User: The target is a bacterial HEPN domain-containing protein: MNRARDWLEQARHNLRHAQGSLGLGDYAWACFAAQQAAEAALKGLHLARGQVAWGHSILDLLADLPEDVDVPEDLVEAAKVLDKYYIPTRYPDAHPAGPAARHYTRLEAEEALDLAQKILAFVEEKL
The starting antibody Fv, numbered sequentially along each chain, is: VH: QVQLKESGPGLVAPSQSLSITCTVSGFSLNYLGVNWVRQPPGKGLEWLGMIDFGGSTSYNSALKSRLSISKDNSKSQVFLKMNSLHTDDTARYYCARSLVDALGYWGQGTTLTVSS VL: DIQMTQSPASLSASVGETVTITCRASGNINKELAWYQQKQGKSPQLLVYYTSTLRDGVPSRFSGSGSGTQYSLKINSLQPEDFGSYYCQHYYSDPWTFGGGTKLEIK

Computed backbone of the complex, before any changes:
């Protein structure tokens, strides 16, 4: 069942995952989970508005919202930052690396969580 | 605009039951939860409980045996019931909508006085 | 249950000063903490959620910080409209609880 509530539940779950990863010092996974939380929240909003949205880009998901949904400029900037943290799975069963070899910082993870919180808040404002 | 408005009896005798209705507009109870908070005169805020968008409830541990929260999504209403009232239940009662689990929108509150 | 110990209970300060209000949780709340402002005779209003995320429209002179069990709200360059009561609240685990509040009085 593809219900908006299921997407919103997934978004809240992904946000808790990001928060937990930050608490454990796993900053790469915190950033990735933050991006995933924003993605799920926006897919929920699209579905609540009678649309089905595809893809992983937060920026595209914001841009594809109906015209009557005003998107603040600071969320467009947040989307650009969060889009950096999307990591496609290259080797779904074999690769041991997890997130890319890039070093992630606590500051990046904290920012990603802050931005994901803002996207979720925006979605909830538009529901 | 998101709005919440509490309505209740105002004055109730001890041992009676309280029923307060929170009428909401500007959002759907199918997607967002509502919390209940009270504030005795001159005192701080006390969380009473909540009902989430799926209908699951949770309650303040000390008051749990006396509280019930329910809703009617089609009427945009959330209900607080409290049994066996005491004079120390005198307070202003608020409903509040979630914003990423925090309490983002508050009603104006309604005052309940418990007095014989 | 997780209890929130808020301090100080009251605070007097002059316009232009910087003040800090603290909350200690009796257990880890993993940054799931909000701050509310309540002016005399009004409903509370959300200022900060998730420790440090400012609600849209809240002046940048407000900032939240903390982790684990220790959290604070800082108000830089106090303005006359900042007086009132402040409450912290965790939403990490059932049940949710508020701190006891801080009454901020402007001299």

Advisor: The structures and binding effects described here may be plausible, but all are computed and none is measured.

User: What does H:Y31L do, in the heavy chain's CDR-H1?

Advisor: It is predicted to be tolerated, about level with the starting design, which remains the template. H:Tyr31 lies against the target's Ala4, Arg5, Leu8, Ala48 and Leu127. Leucine keeps Arg5, Leu8 and Leu127 but loses the alanines, while H:Arg97 gains a hydrogen bond to the backbone of target Glu124. A smaller hydrophobic side chain seems to cover enough of this largely nonpolar patch.

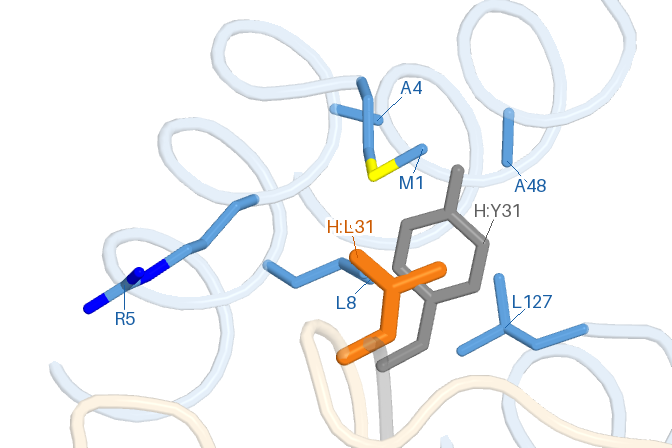
H:Y31L beside target Ala4, Arg5, Leu8, Ala48 and Leu127, with the old side chain gray, the new one orange and the target's residues blue. Here and below, any dashes link polar atoms that lie close in one sampled model; some don't hold up in repeat predictions, and the text doesn't count them.

User: And H:Y31F?

Advisor: This mutant comes out about even in the prediction, so the template stays. Phenylalanine touches the same target residues as tyrosine, suggesting that the hydroxyl is dispensable. Nearby, the backbones of H:Asn30 and H:Phe53 gain hydrogen bonds to target Arg5, while H:Phe53 stops packing against it.

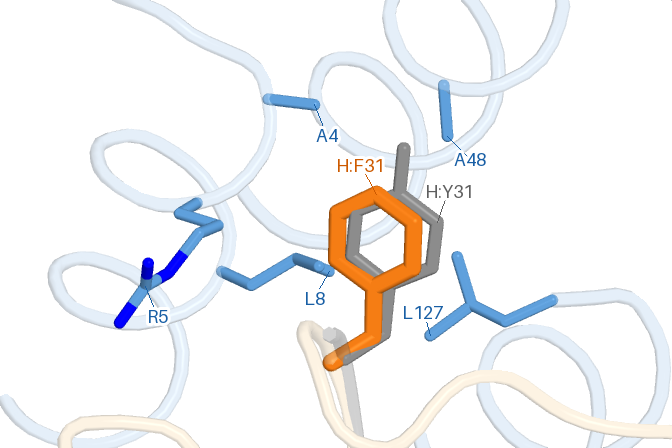
H:Y31F with target Ala4, Arg5, Leu8, Ala48 and Leu127.

User: What about H:R97T in CDR-H3?

Advisor: It is expected to be a much weaker binder and is dropped. H:Arg97 forms a salt bridge with target Glu125, which a short, neutral threonine cannot replace. The mutant has no reliable modelled placement on the target, so the lost charge pair is only a likely cause; the loop's shape could also suffer.

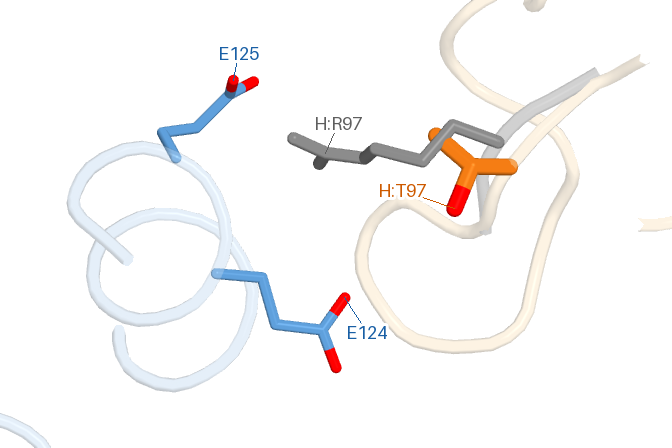
H:R97T laid onto the template's pose, near target Glu124 and Glu125.

User: How does H:L32Y fare in CDR-H1?

Advisor: It falls far behind in the prediction and is set aside. H:Leu32 rests against target Glu124 and Leu127, at the end of that chain. With tyrosine, the binding mode becomes uncertain. The longer, rigid ring may fit poorly where leucine sits.

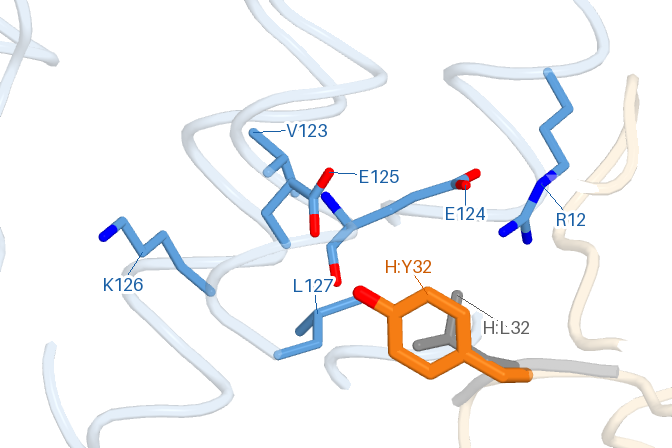
H:L32Y superimposed on the template's pose, with target Arg12, Glu124, Glu125 and Leu127.

User: What happens with H:N30F, in the same loop?

Advisor: The substitution is predicted to be neutral, leaving the template unchanged. H:Asn30 only grazes target Arg5, whereas phenylalanine settles against it. Aromatic rings often pair well with arginine, but here the extra contact brings no clear gain.

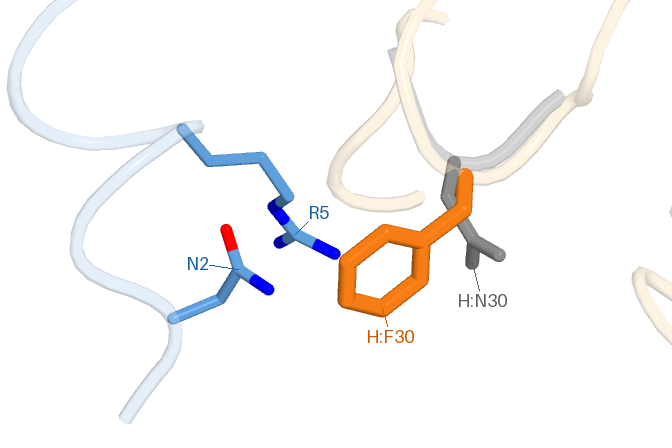
H:N30F next to target Asn2 and Arg5.

User: And H:Y31G?

Advisor: It is predicted to be severely damaging and is not kept. Glycine removes the side chain covering target Ala4, Arg5, Leu8, Ala48 and Leu127, and no trustworthy complex emerges. Since leucine and phenylalanine both serve, this position probably needs hydrophobic bulk, although glycine may also loosen the loop.

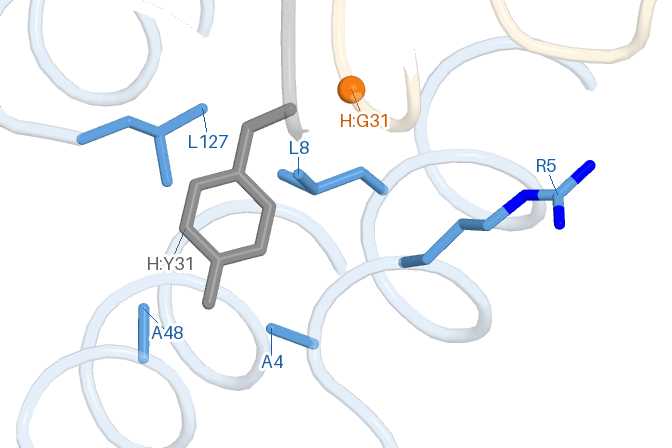
H:Y31G with target Ala4, Arg5, Leu8, Ala48 and Leu127.

User: What does H:N30D do?

Advisor: It comes out ahead in the prediction and becomes the template. Where asparagine brushes target Arg5, H:Asp30 hydrogen-bonds to it through its own backbone. A negative charge near arginine may help, but no salt bridge appears between them. A similar backbone bond arises with H:Y31F without benefit, so the contacts explain the gain only partly.

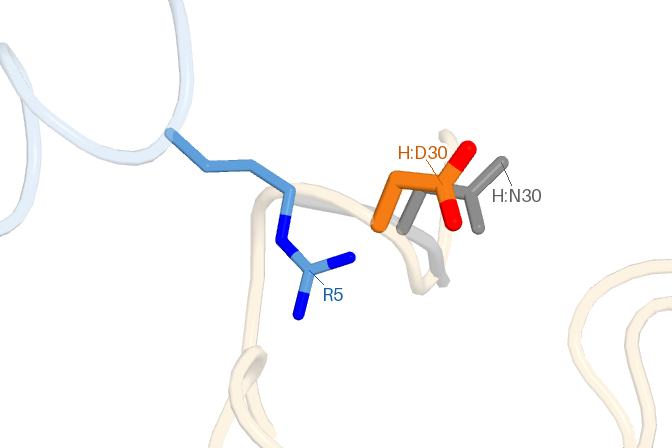
H:N30D beside target Arg5.

User: What about H:V100A in CDR-H3?

Advisor: This is far inferior by the score, and valine stays. H:Val100 nestles against Leu120 and Ala121 on a target helix, and its backbone hydrogen-bonds to Glu124. The alanine mutant cannot be placed with confidence. Alanine retains the backbone groups, so the missing methyl groups probably matter, filling space and perhaps positioning that bond.

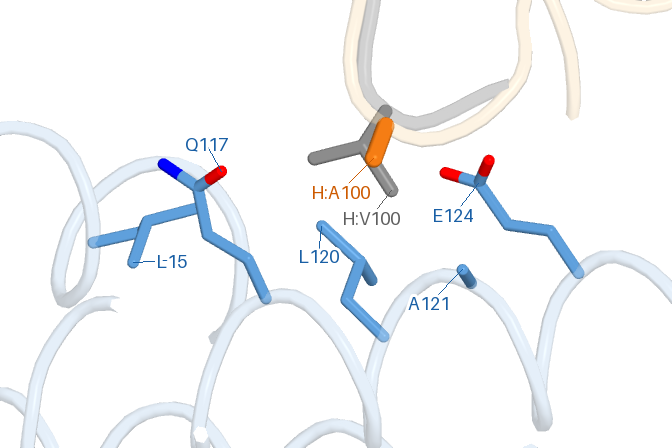
H:V100A with target Leu15, Gln117, Leu120, Ala121 and Glu124.

User: And H:D30W?

Advisor: It is expected to be a far weaker binder, so aspartate remains. The template's backbone bond to target Arg5 gives way to an uncertain pose. Lost charge alone is an unlikely explanation, since asparagine and phenylalanine are both workable here. Tryptophan's larger ring system may be too much to accommodate.

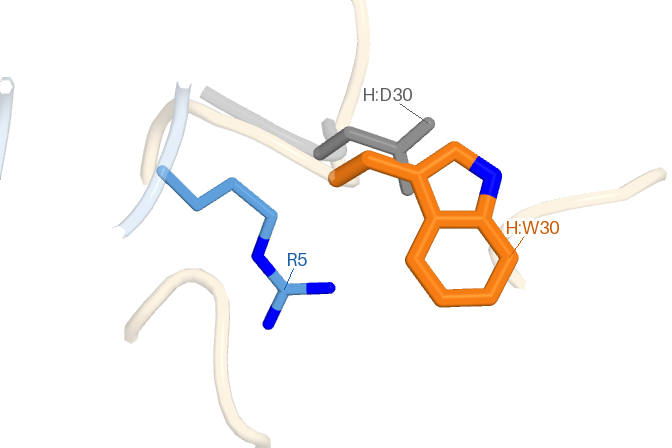
H:D30W overlaid on the template's pose, beside target Arg5.

User: What does H:Y31L/L:N30L do, with the second substitution in the light chain's CDR-L1?

Advisor: The pair is predicted to be tolerated, with no real gain, and is not adopted. H:Leu31 again touches target Arg5, Leu8 and Leu127. L:Asn30 hydrogen-bonds to the backbone of target Gln19, whereas leucine makes no lasting contact. H:Asp101 also loses a salt bridge that it has with target Arg16 in this template. Neither interaction looks essential, though effects within the pair could offset each other.

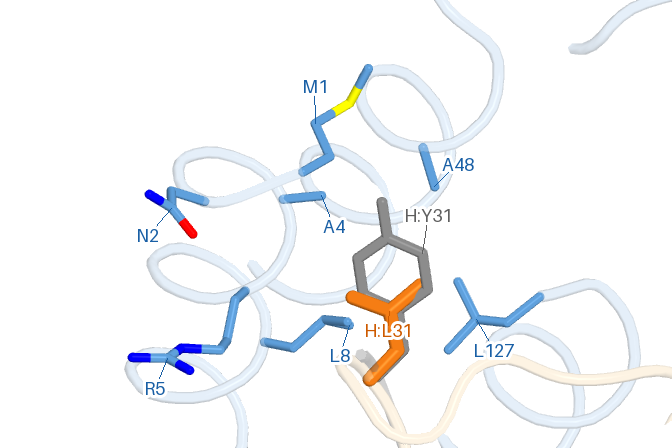
The H:Y31L substitution of the pair, with target Ala4, Arg5, Leu8, Ala48 and Leu127.

User: How about H:L99E in CDR-H3?

Advisor: The mutant lands far behind in the prediction and is discarded. H:Leu99 lies against target Ala121 and Glu125, and with glutamate there is no dependable pose. The substitution trades a hydrophobic side chain for an acid near target Glu124 and Glu125, so both poorer packing and repulsion are plausible.

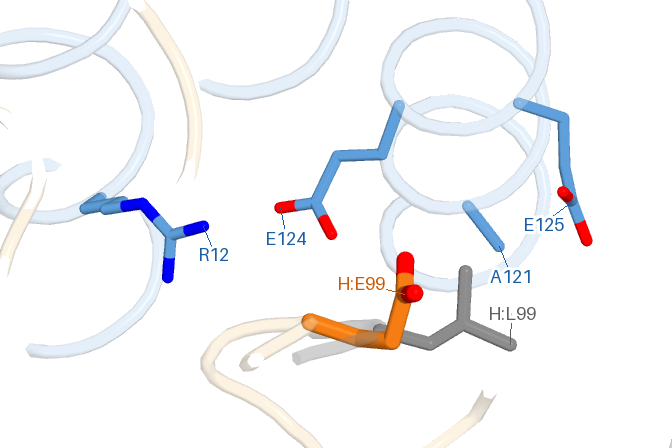
H:L99E laid onto the template's pose, near target Ala121, Glu124 and Glu125.

User: What about H:F53E/L:N30M, in CDR-H2 and CDR-L1?

Advisor: This mutant is superior by the score, and both substitutions enter the template. Like H:Phe53, H:Glu53 touches target Arg5 and Glu9. It lacks the backbone bond to Arg5 here and brings a like charge close to Glu9, but adds a salt bridge to target Arg12. L:Met30 lies against target Gln19 and bonds to it through its own backbone, replacing asparagine's bond to the Gln19 backbone.

Elsewhere, the H:Tyr31 backbone bonds to target Arg12, and L:Tyr50 gains a hydrogen bond to Gln19 and contact with Asp114. H:Asp101 loses its salt bridges to target Arg12 and Arg16. The new charge pair is an attractive explanation, but neither substitution is tested alone, so neither can take the credit.

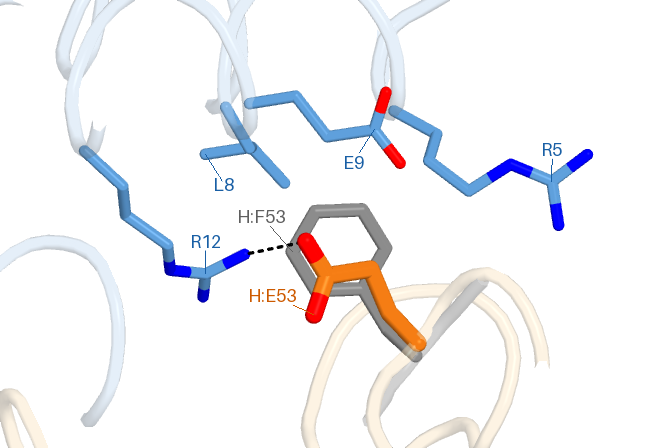
The H:F53E substitution of the pair, with target Arg5, Leu8, Glu9 and Arg12.

User: And H:L99Q?

Advisor: It is predicted to be highly damaging, and leucine stays. The contacts of H:Leu99 with target Ala121 and Glu125 again give way to an unreliable pose. Glutamine is uncharged, so repulsion cannot account for both results at this position. The shared problem is more likely the loss of leucine's branched, nonpolar side chain.

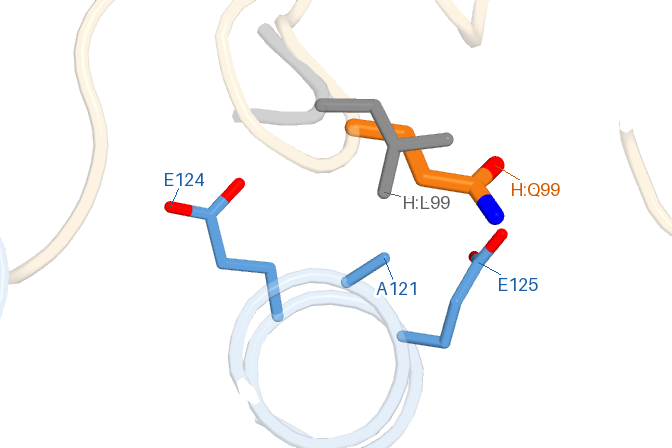
H:L99Q superimposed on the template's pose, near target Ala121, Glu124 and Glu125.

User: How does H:L32Y do on the current template?

Advisor: It is expected to be a weaker binder, by a smaller margin than before, and is not kept. Tyrosine preserves leucine's contacts with target Glu124 and Leu127 and adds a hydrogen bond to the Glu124 backbone. However, H:Tyr31 loses target Ala48, and H:Glu53 no longer rests against Arg5 and Glu9. The ring seems to fit at its neighbors' expense.

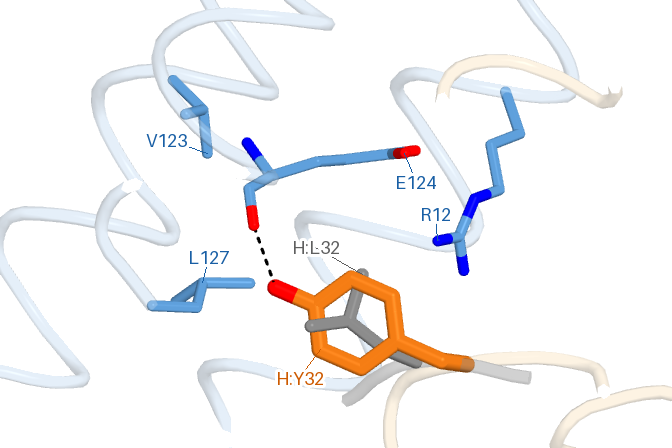
H:L32Y with target Arg12, Val123, Glu124 and Leu127.

User: What does H:V100Y do?

Advisor: By the score it is greatly inferior, so the template stands. Valine fits against target Leu120 and Ala121 with its backbone bonded to Glu124, while the tyrosine mutant finds no convincing placement. Together with the alanine result, this suggests a snug site that alanine underfills and tyrosine overfills.

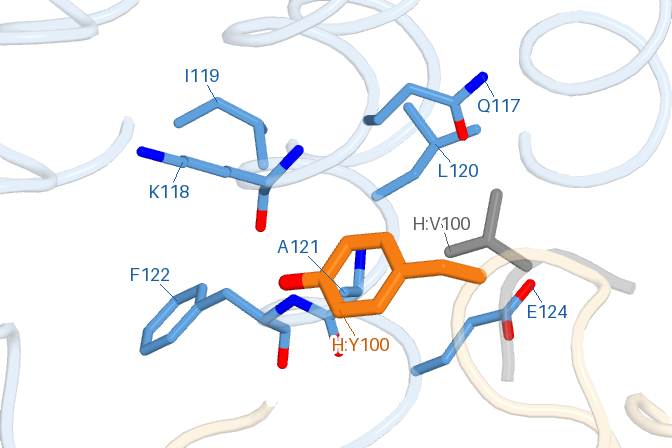
H:V100Y overlaid on the template's pose, with target Gln117, Leu120, Ala121 and Glu124.

User: And L:E32N in CDR-L1?

Advisor: It is predicted to be advantageous and is carried forward. L:Glu32 makes only glancing contact with target Gln19 in the template, whereas asparagine hydrogen-bonds to it. Meanwhile, L:Met30 loses its contacts with Gln19, and L:Tyr50 its hydrogen bond there. A short, neutral amide may be the better partner for glutamine, although this exchange of contacts does not fully explain the gain.

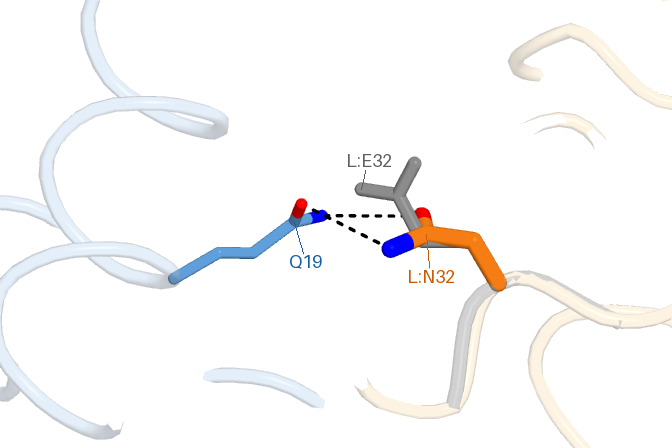
L:E32N beside target Gln19.

User: Which design is best overall?

Advisor: The one carrying H:N30D/H:F53E/L:N30M/L:E32N, which comes out far ahead of the start in the prediction and has a confidently modelled interface: VH: QVQLKESGPGLVAPSQSLSITCTVSGFSLDYLGVNWVRQPPGKGLEWLGMIDEGGSTSYNSALKSRLSISKDNSKSQVFLKMNSLHTDDTARYYCARSLVDALGYWGQGTTLTVSS VL: DIQMTQSPASLSASVGETVTITCRASGNIMKNLAWYQQKQGKSPQLLVYYTSTLRDGVPSRFSGSGSGTQYSLKINSLQPEDFGSYYCQHYYSDPWTFGGGTKLEIK

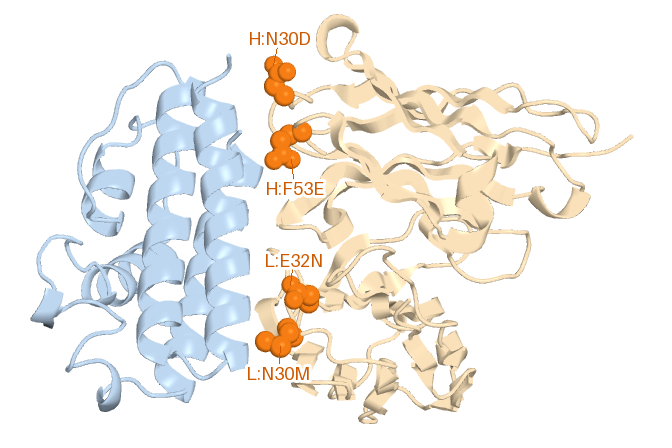
The whole final complex, with the target pale blue, the binder pale orange and side chains that differ from the start as orange spheres.

User: What does this target want from a binder?

Advisor: The predictions favor well-fitted hydrophobic side chains at the core. H:31 needs enough bulk to cover the patch around target Leu8 and Leu127, with tyrosine, phenylalanine or leucine all serving. Leucine is preferred at H:32 against target Glu124 and Leu127, leucine at H:99 against Ala121 and Glu125, and valine at H:100 against Leu120 and Ala121.

Around that core, they favor polar partners: aspartate at H:30 near target Arg5, asparagine at L:32 for Gln19, and glutamate at H:53 for Arg12, the last supported only together with L:Met30. Arginine is worth keeping at H:97, although in the final model it is L:Arg55 that forms the salt bridge to target Glu125, with H:Tyr105 adding a hydrogen bond. L:Tyr49, L:Tyr50 and L:Thr53 also line that target helix, but none is varied.

The predictions argue against glycine at H:31, tryptophan at H:30, tyrosine at H:32, threonine at H:97, polar replacements at H:99, and either shrinking or greatly enlarging H:Val100.